Nanobody binding to a carbon monoxide dehydrogenase small subunit-like protein

The starting design was a 123-residue nanobody (VHH), modelled against a surface of helices and loops on the aerobic-type carbon monoxide dehydrogenase small subunit CoxS/CutS-like protein. Every structure and outcome here reflects a prediction model's view of the interface, not a laboratory measurement.

Target sequence: MKKLVEIKVNGETHEILIEPWWSLARALREQLGLTGTKISCETGDCGACTVLIDGKAVKSCLFPAMKARGREIMTIEGISSNKKGELHPLQQAFVEHFAVQCGYCTPGMIMTAKALLDENPKPTEEQVKEYLCGNLCRCTGYTKIIEAVLAAADKM

Starting design: QVQLVESGGGLVQAGGSLRLSCTASGRTDSILLIAWFRQAPGKERDRVSAIDWKKGTTWYHDSVKGRFTISRDNAKNTVYLQMNSLKPEDTAVYYCAAAGLHYHDYYLAYGYWGQGTQVTVSS

A model of the two together, with the target as the first chain:
């Protein structure tokens, strides 16, 4: 039996109709059409579903949609909050460094990196590696992703 | 929406050459990257080469560097993969894929894929 829940996503308040057992990832995709949040493993291993909840990187496939009430959620669609069509420095760096691969891991990687850079604007390479260790990538080794994150930090 | 159509696959002897084409149509102004992927039977799909759509910079997987060349013809909205010195291990279905600027592509996923073209390299 679905329940009506109010959540704030990318700066906007939405009323959504969810089943009590839905993950936040499912709610974002199915009720709000925010398909940039990818669902893969659903076990917390891959990180493809990473979003920001109150500025913290969270694996949304393990987060109950019902618990999102009263929280601020940011997905990849909201990362350039001010201008449609412009790339966030992280997105631009991923393009420039060819850190984009088959595509499932990239949104989660970018959201994780945004959480890092919001907390630590000038991270070391080791800090980037440590922060990203919860996100898996099949197609590209972490080297290009790490380079992209460090390059984006320099431009922010 | 972007549509991609591949062509140029076929059967070739080892040491030979093929040129693959990928023609893009639709919202091509939204494209940021075109990449070629390949998938051999029983294997995962791997990125072989990529080109920055606007800047023209290129990337190659180490296994094809020096043998494969990716290029773009801006007038034809077409990306080419010139494959020289082909080896039996290059046998695969080759797919072109696009990542772009359109609203649904802000996540920089390869969201648009062609149907694939078979490349078979005989020994």
């Amino acid at each position: 039996m679905k329940k009506l829940v109010e959540i704030k996503v990318n700066g906007e308040t939405h009323e959504i109709l969810i089943e009590p057992w839905w993950s936040l990832a499912r709610a974002l995709r199915e009720q709000l059409g925010l398909t940039g949040t990818k669902i893969s493993c659903e076990t917390g291993d891959c990180g493809a579903c990473t979003v920001l909840i109150d500025g913290k990187a969270v694996k949304s496939c393990l987060f109950p949609a019902m618990k999102a009430r009263g929280r601020e959620i940011m997905t990849i669609e909201g990362i350039s909050s001010n201008k449609k069509g412009e790339l966030h420095p992280l997105q631009q760096a991923f393009v420039e460094h060819f850190a984009v691969q088959c595509g499932y891991c990239t949104p989660g990687m970018i959201m994780t990196a945004k959480a890092l850079l919001d907390e630590n604007p000038k991270p070391t390479e080791e800090q980037v590696k440590e922060y990203l260790c919860g996100n898996l990538c099949r197609c590209t080794g972490y080297t290009k992703i790490i380079e992209a994150v460090l390059a984006a930090a320099d431009k922010m | 929406q972007v549509q991609l159509v591949e062509s140029g696959g076929g059967l070739v002897q080892a040491g030979g050459s093929l040129r693959l084409s990928c023609t893009a149509s639709g919202r091509t102004d939204s494209i940021l990257l075109i990449a070629w992927f390949r998938q051999a039977p029983g294997k995962e799909r791997d990125r072989v080469s990529a080109i920055d759509w606007k800047k023209g910079t290129t990337w190659y997987h180490d296994s094809v560097k020096g043998r494969f060349t990716i290029s773009r013809d801006n007038a034809k909205n077409t990306v080419y993969l010139q494959m020289n010195s082909l080896k039996p291990e290059d046998t695969a279905v080759y797919y072109c894929a696009a990542a772009g600027l359109h609203y649904h592509d802000y996540y920089l996923a390869y969201g648009y894929w062609g149907q694939g073209t078979q490349v078979t390299v005989s020994s």

Numbering is sequential along each chain, with no antibody scheme. Binder Leu33, Ala50, Thr57 and Trp59 surrounded target Phe98, while framework Arg47 hydrogen-bonded to the target backbone at Phe98 and Val100. Binder Lys55 paired with target Glu96. In CDR3, Tyr107 lay against target Thr35, Gly36, Lys38 and Ile76, Leu108 against target Gln91, Val95 and Val100, and Tyr110 along target Val100 to Cys102. Each candidate was made from, and compared with, the best design so far, called the parent.

1. Our model estimated that Lys55Thr, in CDR2, greatly diminished binding. The lysine had formed a salt bridge with target Glu96, whereas the short, uncharged threonine made no lasting contact. Binder Leu33 also came away from target Val100. Losing the charge pair was the likeliest cause, and the starting design remained the parent.

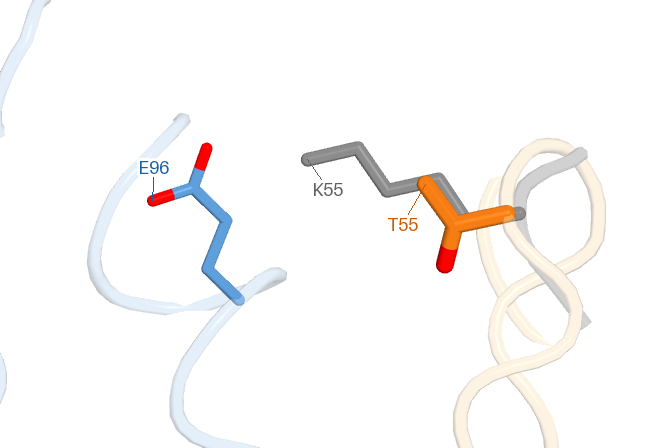
Lys55Thr beside target Glu96, with the old side chain in gray, the new one in orange and target residues in blue. Dashes in these pictures mark polar contacts in a single prediction; some don't hold up in repeat predictions, and the text doesn't count them.

2. Our calculations indicated that Leu33Ile in CDR1, with Thr57Met and Trp59Ile in CDR2, strongly disfavored complex formation. All three positions still touched target Phe98, but Ile33 lacked the leucine's contact with target Val100. A poorer hydrophobic fit was possible, though the contacts hardly explained so large a loss. The changes were dropped.

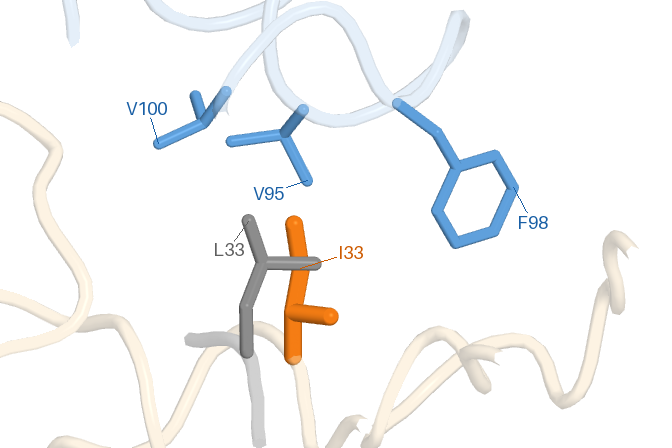
Leu33Ile with target Val95, Phe98 and Val100.

3. Ala99Leu, in CDR3: predicted binding improved over the parent. The alanine had made no consistent contact, but leucine reached target Val100, and binder Tyr110 gained a hydrogen bond to that residue's backbone. This apparently outweighed the contacts that binder Leu33 lost with target Val95 and Val100, and binder Leu108 with Val100. This candidate became the parent.

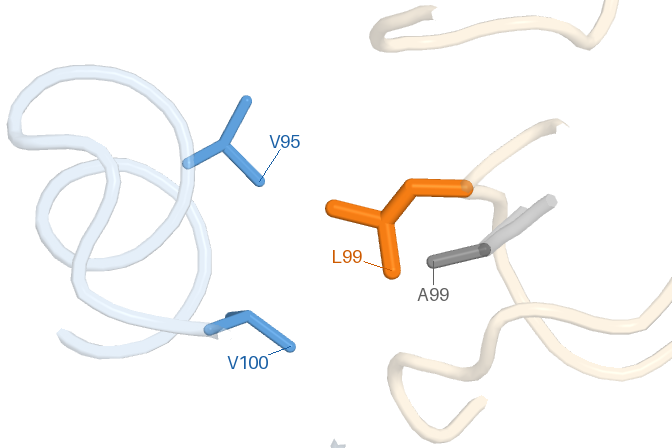
Ala99Leu with target Val95 and Val100.

4. The variant carrying Ala50Phe, Tyr106Ser and Leu108Tyr was expected to lose much of its affinity. In the parent, Ala50 had met target Phe98, Tyr106 target Gly85 and Gln91, and Leu108 target Gln91 and Val95. The variant could not be placed reliably, so crowding by the new rings and loss of the Tyr106 ring were only possible explanations. It was discarded.

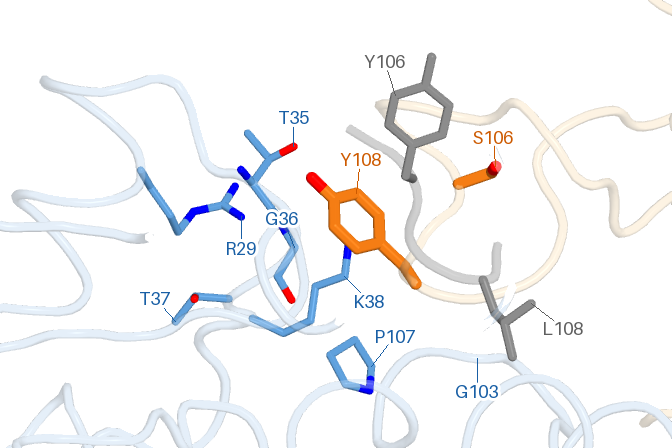
Leu108Tyr and Tyr106Ser laid onto the parent's pose, with target residues including Thr35, Lys38 and Pro107.

5. The predicted binding verdict for Leu32Ile, Asp52Glu and Asp105Asn was about steady. Ile32 kept the contacts with target Leu87 and Val95, and Glu52 leaned on target Phe98, which the aspartate had only brushed. Asn105 removed a negative charge beside target Glu77 and hydrogen-bonded to the backbone of target Gly33. These apparent advantages brought no net gain, and the parent stayed.

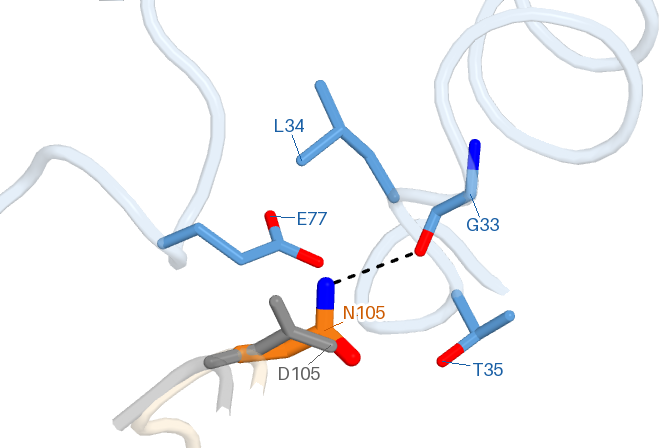
Asp105Asn with target Gly33, Leu34, Thr35 and Glu77.

6. The computed outcome of Leu99Ser was a large loss of binding. The small, polar serine only grazed target Val100, and binder Tyr110 lost its hydrogen bond there. Regained contacts with target Val95 and Gly103 did not compensate. With candidate 3, this suggested that position 99 needed nonpolar bulk that neither alanine nor serine supplied. Leu99 was kept.

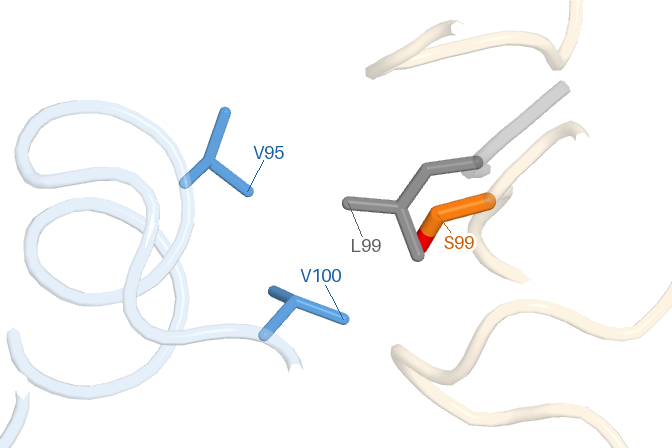
Leu99Ser with target Val95 and Val100.

7. Our model estimated that Tyr110Arg, in CDR3, sharply diminished binding. The tyrosine had rested on target Val100 and Cys102 and bonded to the Val100 backbone, while arginine found no stable partner. The binder shifted, separating its Thr57 from target Phe98 and its Tyr106 from target Gly85 and Gln91. Tyr110 seemed to anchor the pose and was retained.

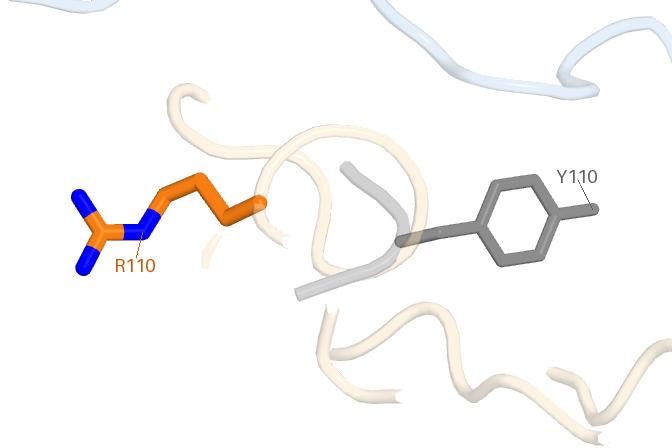
Tyr110Arg, with the parent laid onto the candidate's pose.

8. Our calculations indicated that Ala50Lys, Leu101Tyr and Tyr107Ser together strongly disfavored complex formation. Ala50 had adjoined target Phe98, Leu101 had covered target Gly85 and Leu87, and Tyr107 had spanned target Thr35, Gly36, Ile76 and Glu77. No dependable arrangement emerged for the candidate. A buried charge, added bulk or a missing ring could each have contributed, and all three changes were dropped.

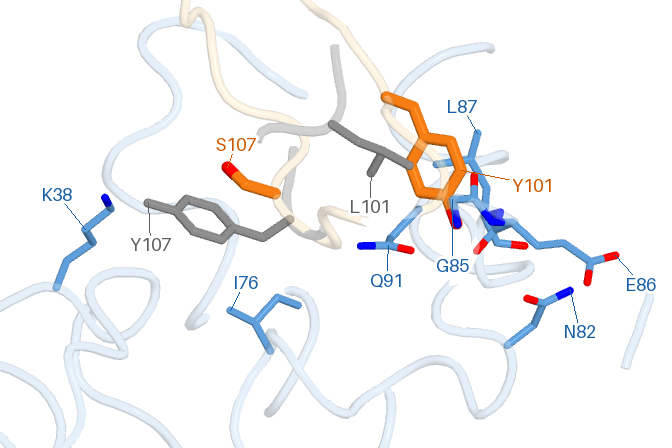
Tyr107Ser and Leu101Tyr laid onto the parent's pose, with target residues including Lys38, Ile76, Gly85 and Leu87.

9. Ile51Trp, in CDR2: predicted binding held about steady versus the parent. Both residues only skimmed target Phe98, which suggested that the larger side chain added little to the interface. Binder Lys55 gained packing against target Glu96, and binder Tyr107 a hydrogen bond to target Lys38, without clear benefit. Ile51 stayed.

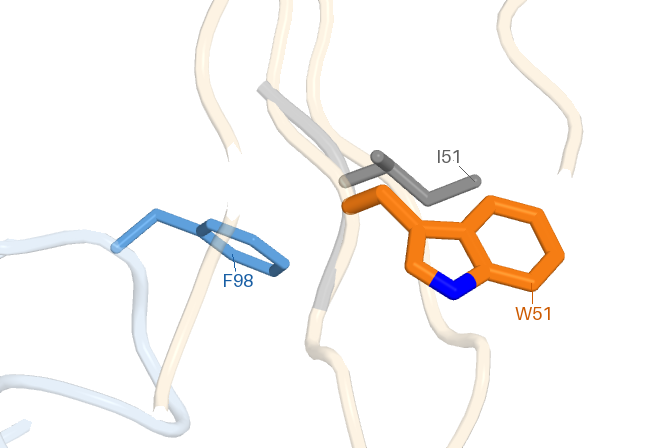
Ile51Trp with target Phe98.

10. The variant with Asp52Asn and Asp105Asn was expected to gain affinity. Position 52 remained at the fringe of target Val95, Glu96 and Phe98. Asn105 sat against target Glu77 without the former like charge and hydrogen-bonded to target Thr35 and the Gly33 backbone. Binder Tyr107 also engaged target Lys38, and binder Leu33 regained target Val95. Removing negative charge near target glutamates plausibly helped, but Asp105Asn had brought no gain in the company of candidate 5's other changes, so the credit belonged to the pair. Both were carried forward.

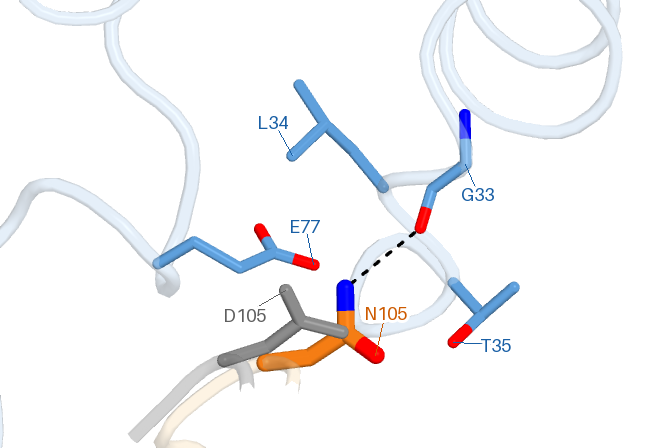
Asp105Asn near target Gly33, Leu34, Thr35 and Glu77.

11. For Asn52Asp with Tyr110Glu, the predicted verdict was much weaker binding. The first change restored a marginal aspartate that earlier parents had tolerated. The second put a charge where tyrosine had covered target Val100 and Gln101. The model could not settle on a placement. Candidate 7 made the missing tyrosine the likelier cause, and neither change was kept.

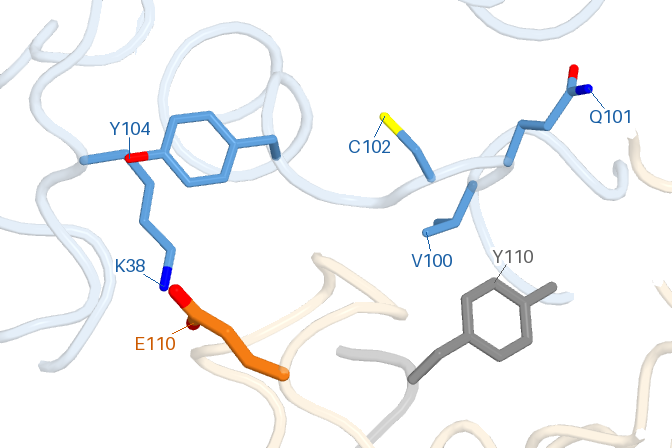
Tyr110Glu laid onto the parent's pose, with target Lys38, Val100, Gln101, Cys102 and Tyr104.

12. The computed outcome of Leu33Met with Ala109Glu was no real change in binding. Methionine, nonpolar and similar in size to leucine, preserved the packing against target Val95 and Phe98. Position 109 in CDR3 had no persistent contact before or after, which probably let it accept a charge. The parent stood.

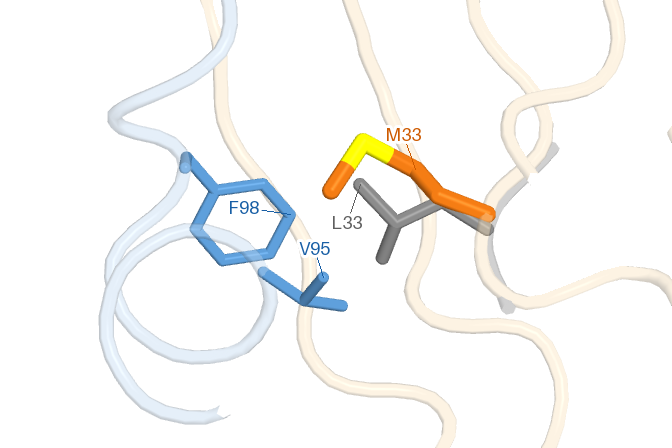
Leu33Met with target Val95 and Phe98.

13. Our model estimated that Trp59Met left binding essentially unchanged. Methionine maintained the tryptophan's contact with target Phe98 and also reached target Lys144. An aromatic ring thus seemed dispensable here when a flexible, nonpolar chain took its place. With nothing gained, Trp59 remained.

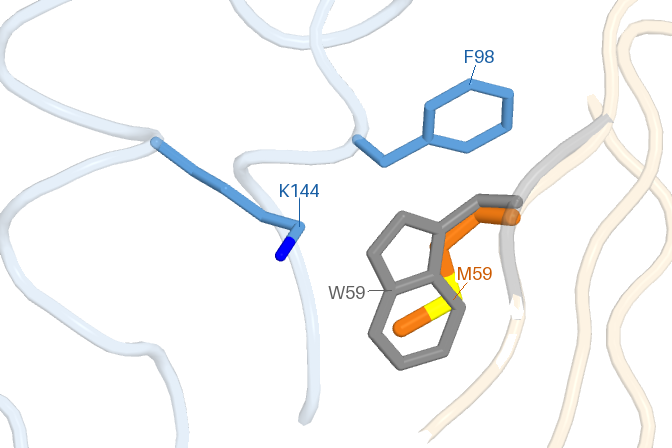
Trp59Met with target Phe98 and Lys144.

14. Our calculations indicated that Thr57Asn, Leu99Ala and Leu108Ser heavily disfavored complex formation. Thr57 had touched target Phe98, Leu99 target Val100, and Leu108 target Gln91 and Val95. The new contacts were too uncertain to read. Shortening both leucines presumably stripped away hydrophobic packing, in line with candidates 3 and 6, though no single change could be blamed. The parent was retained.

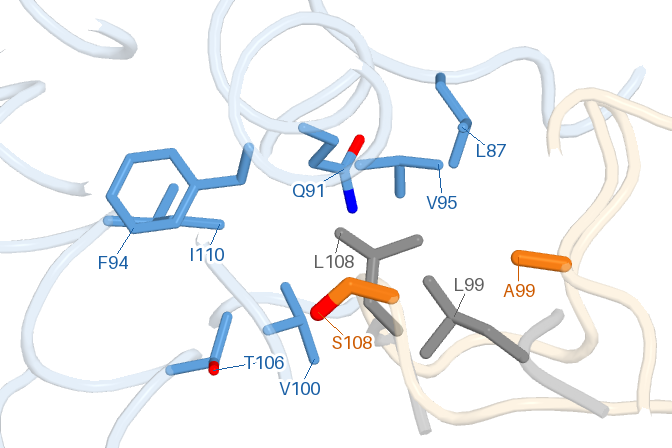
Leu108Ser and Leu99Ala with target residues including Gln91, Phe94, Val95 and Val100.

15. Leu33Met with Tyr103Pro: predicted binding stayed roughly level with the parent. Met33 again took over the leucine's contacts with target Val95 and Phe98. Position 103 in CDR3 had no regular target partner as either tyrosine or proline. Binder Asn105 lost its hydrogen bond to target Thr35 at no evident cost. Neither change was adopted from this candidate.

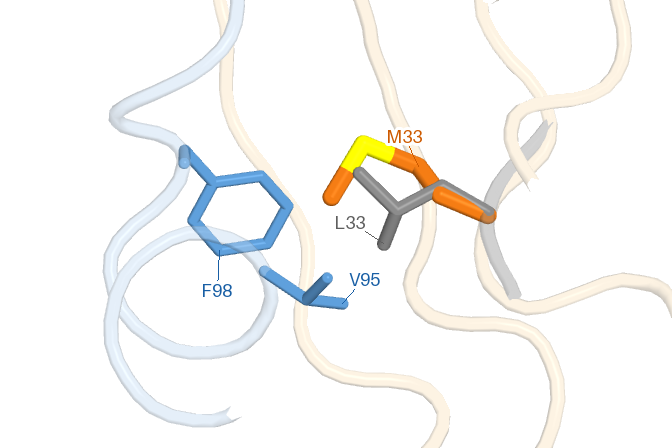
Leu33Met beside target Val95 and Phe98.

16. The variant with Leu33Trp, Tyr107Phe and Tyr110Phe was expected to lose a great deal of affinity. The phenylalanines lacked the hydroxyls that had probably made the hydrogen bonds to target Lys38 and the Val100 backbone. Tryptophan may also have been too large for the leucine's place against target Val95 and Phe98. With no trustworthy model of the complex, these remained conjectures, and the candidate was set aside.

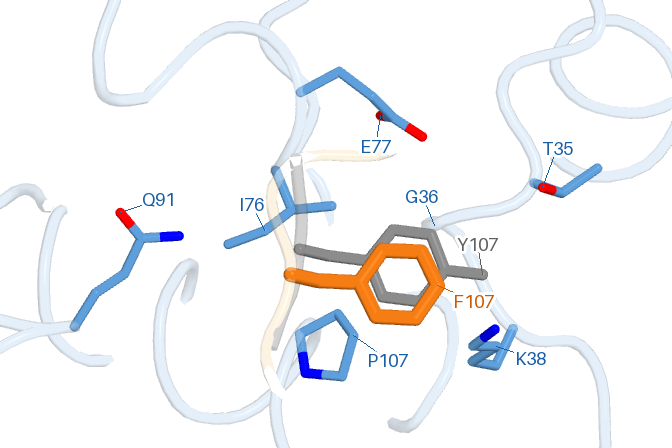
Tyr107Phe with target residues including Thr35, Gly36, Lys38 and Ile76.

17. The predicted verdict for Gly100Val, Tyr103Pro and Ala109Glu, all in the binder's CDR3, was improved binding. None of these positions held a sustained target contact before or after, so the contacts did not explain the gain. Replacing a glycine and adding a proline may have stiffened the loop in a suitable shape, but no change was tested alone. All three were kept.

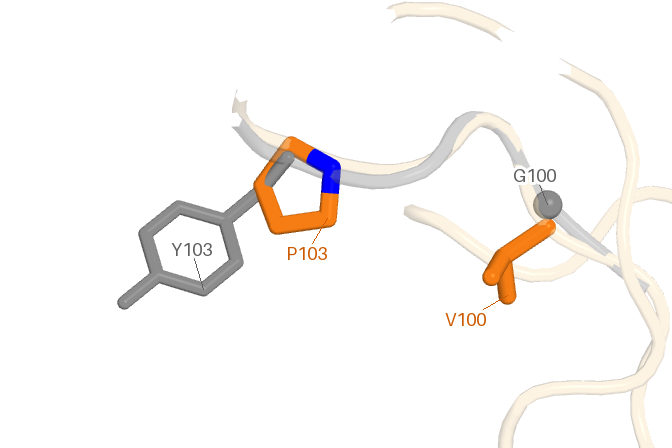
Gly100Val and Tyr103Pro in the binder.

Candidate 17 was the best design overall, with a confidently modelled interface and far better predicted binding than the start. It carried Asp52Asn, Ala99Leu, Gly100Val, Tyr103Pro, Asp105Asn and Ala109Glu.

Final design: QVQLVESGGGLVQAGGSLRLSCTASGRTDSILLIAWFRQAPGKERDRVSAINWKKGTTWYHDSVKGRFTISRDNAKNTVYLQMNSLKPEDTAVYYCAALVLHPHNYYLEYGYWGQGTQVTVSS

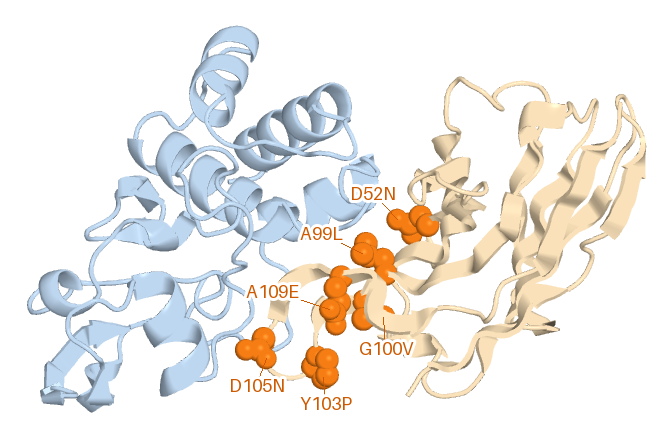
The final complex, with the target in pale blue, the binder in pale orange and side chains that differ from the start as orange spheres.

The predictions favored a binder that covered target Val95, Phe98 and Val100 with nonpolar side chains, notably at binder positions 33, 50, 59, 99 and 108. Leucine at 99 had the clearest support, and methionine was tolerated at 33 and 59. Around this patch, they favored binder Lys55 opposite target Glu96 and binder Tyr110 against target Val100. Binder Arg47 and Tyr107 supplied further hydrogen bonds, though neither was tested alone. Asparagines at binder 52 and 105, near target glutamates, were favored as a pair, as was the binder's Val100, Pro103 and Glu109 combination. The predictions argued against a small residue at 99, giving up the salt bridge at 55 or putting a charge at 110. Less specifically, they disfavored combinations that enlarged binder Ala50 or replaced binder Tyr107 or Leu108.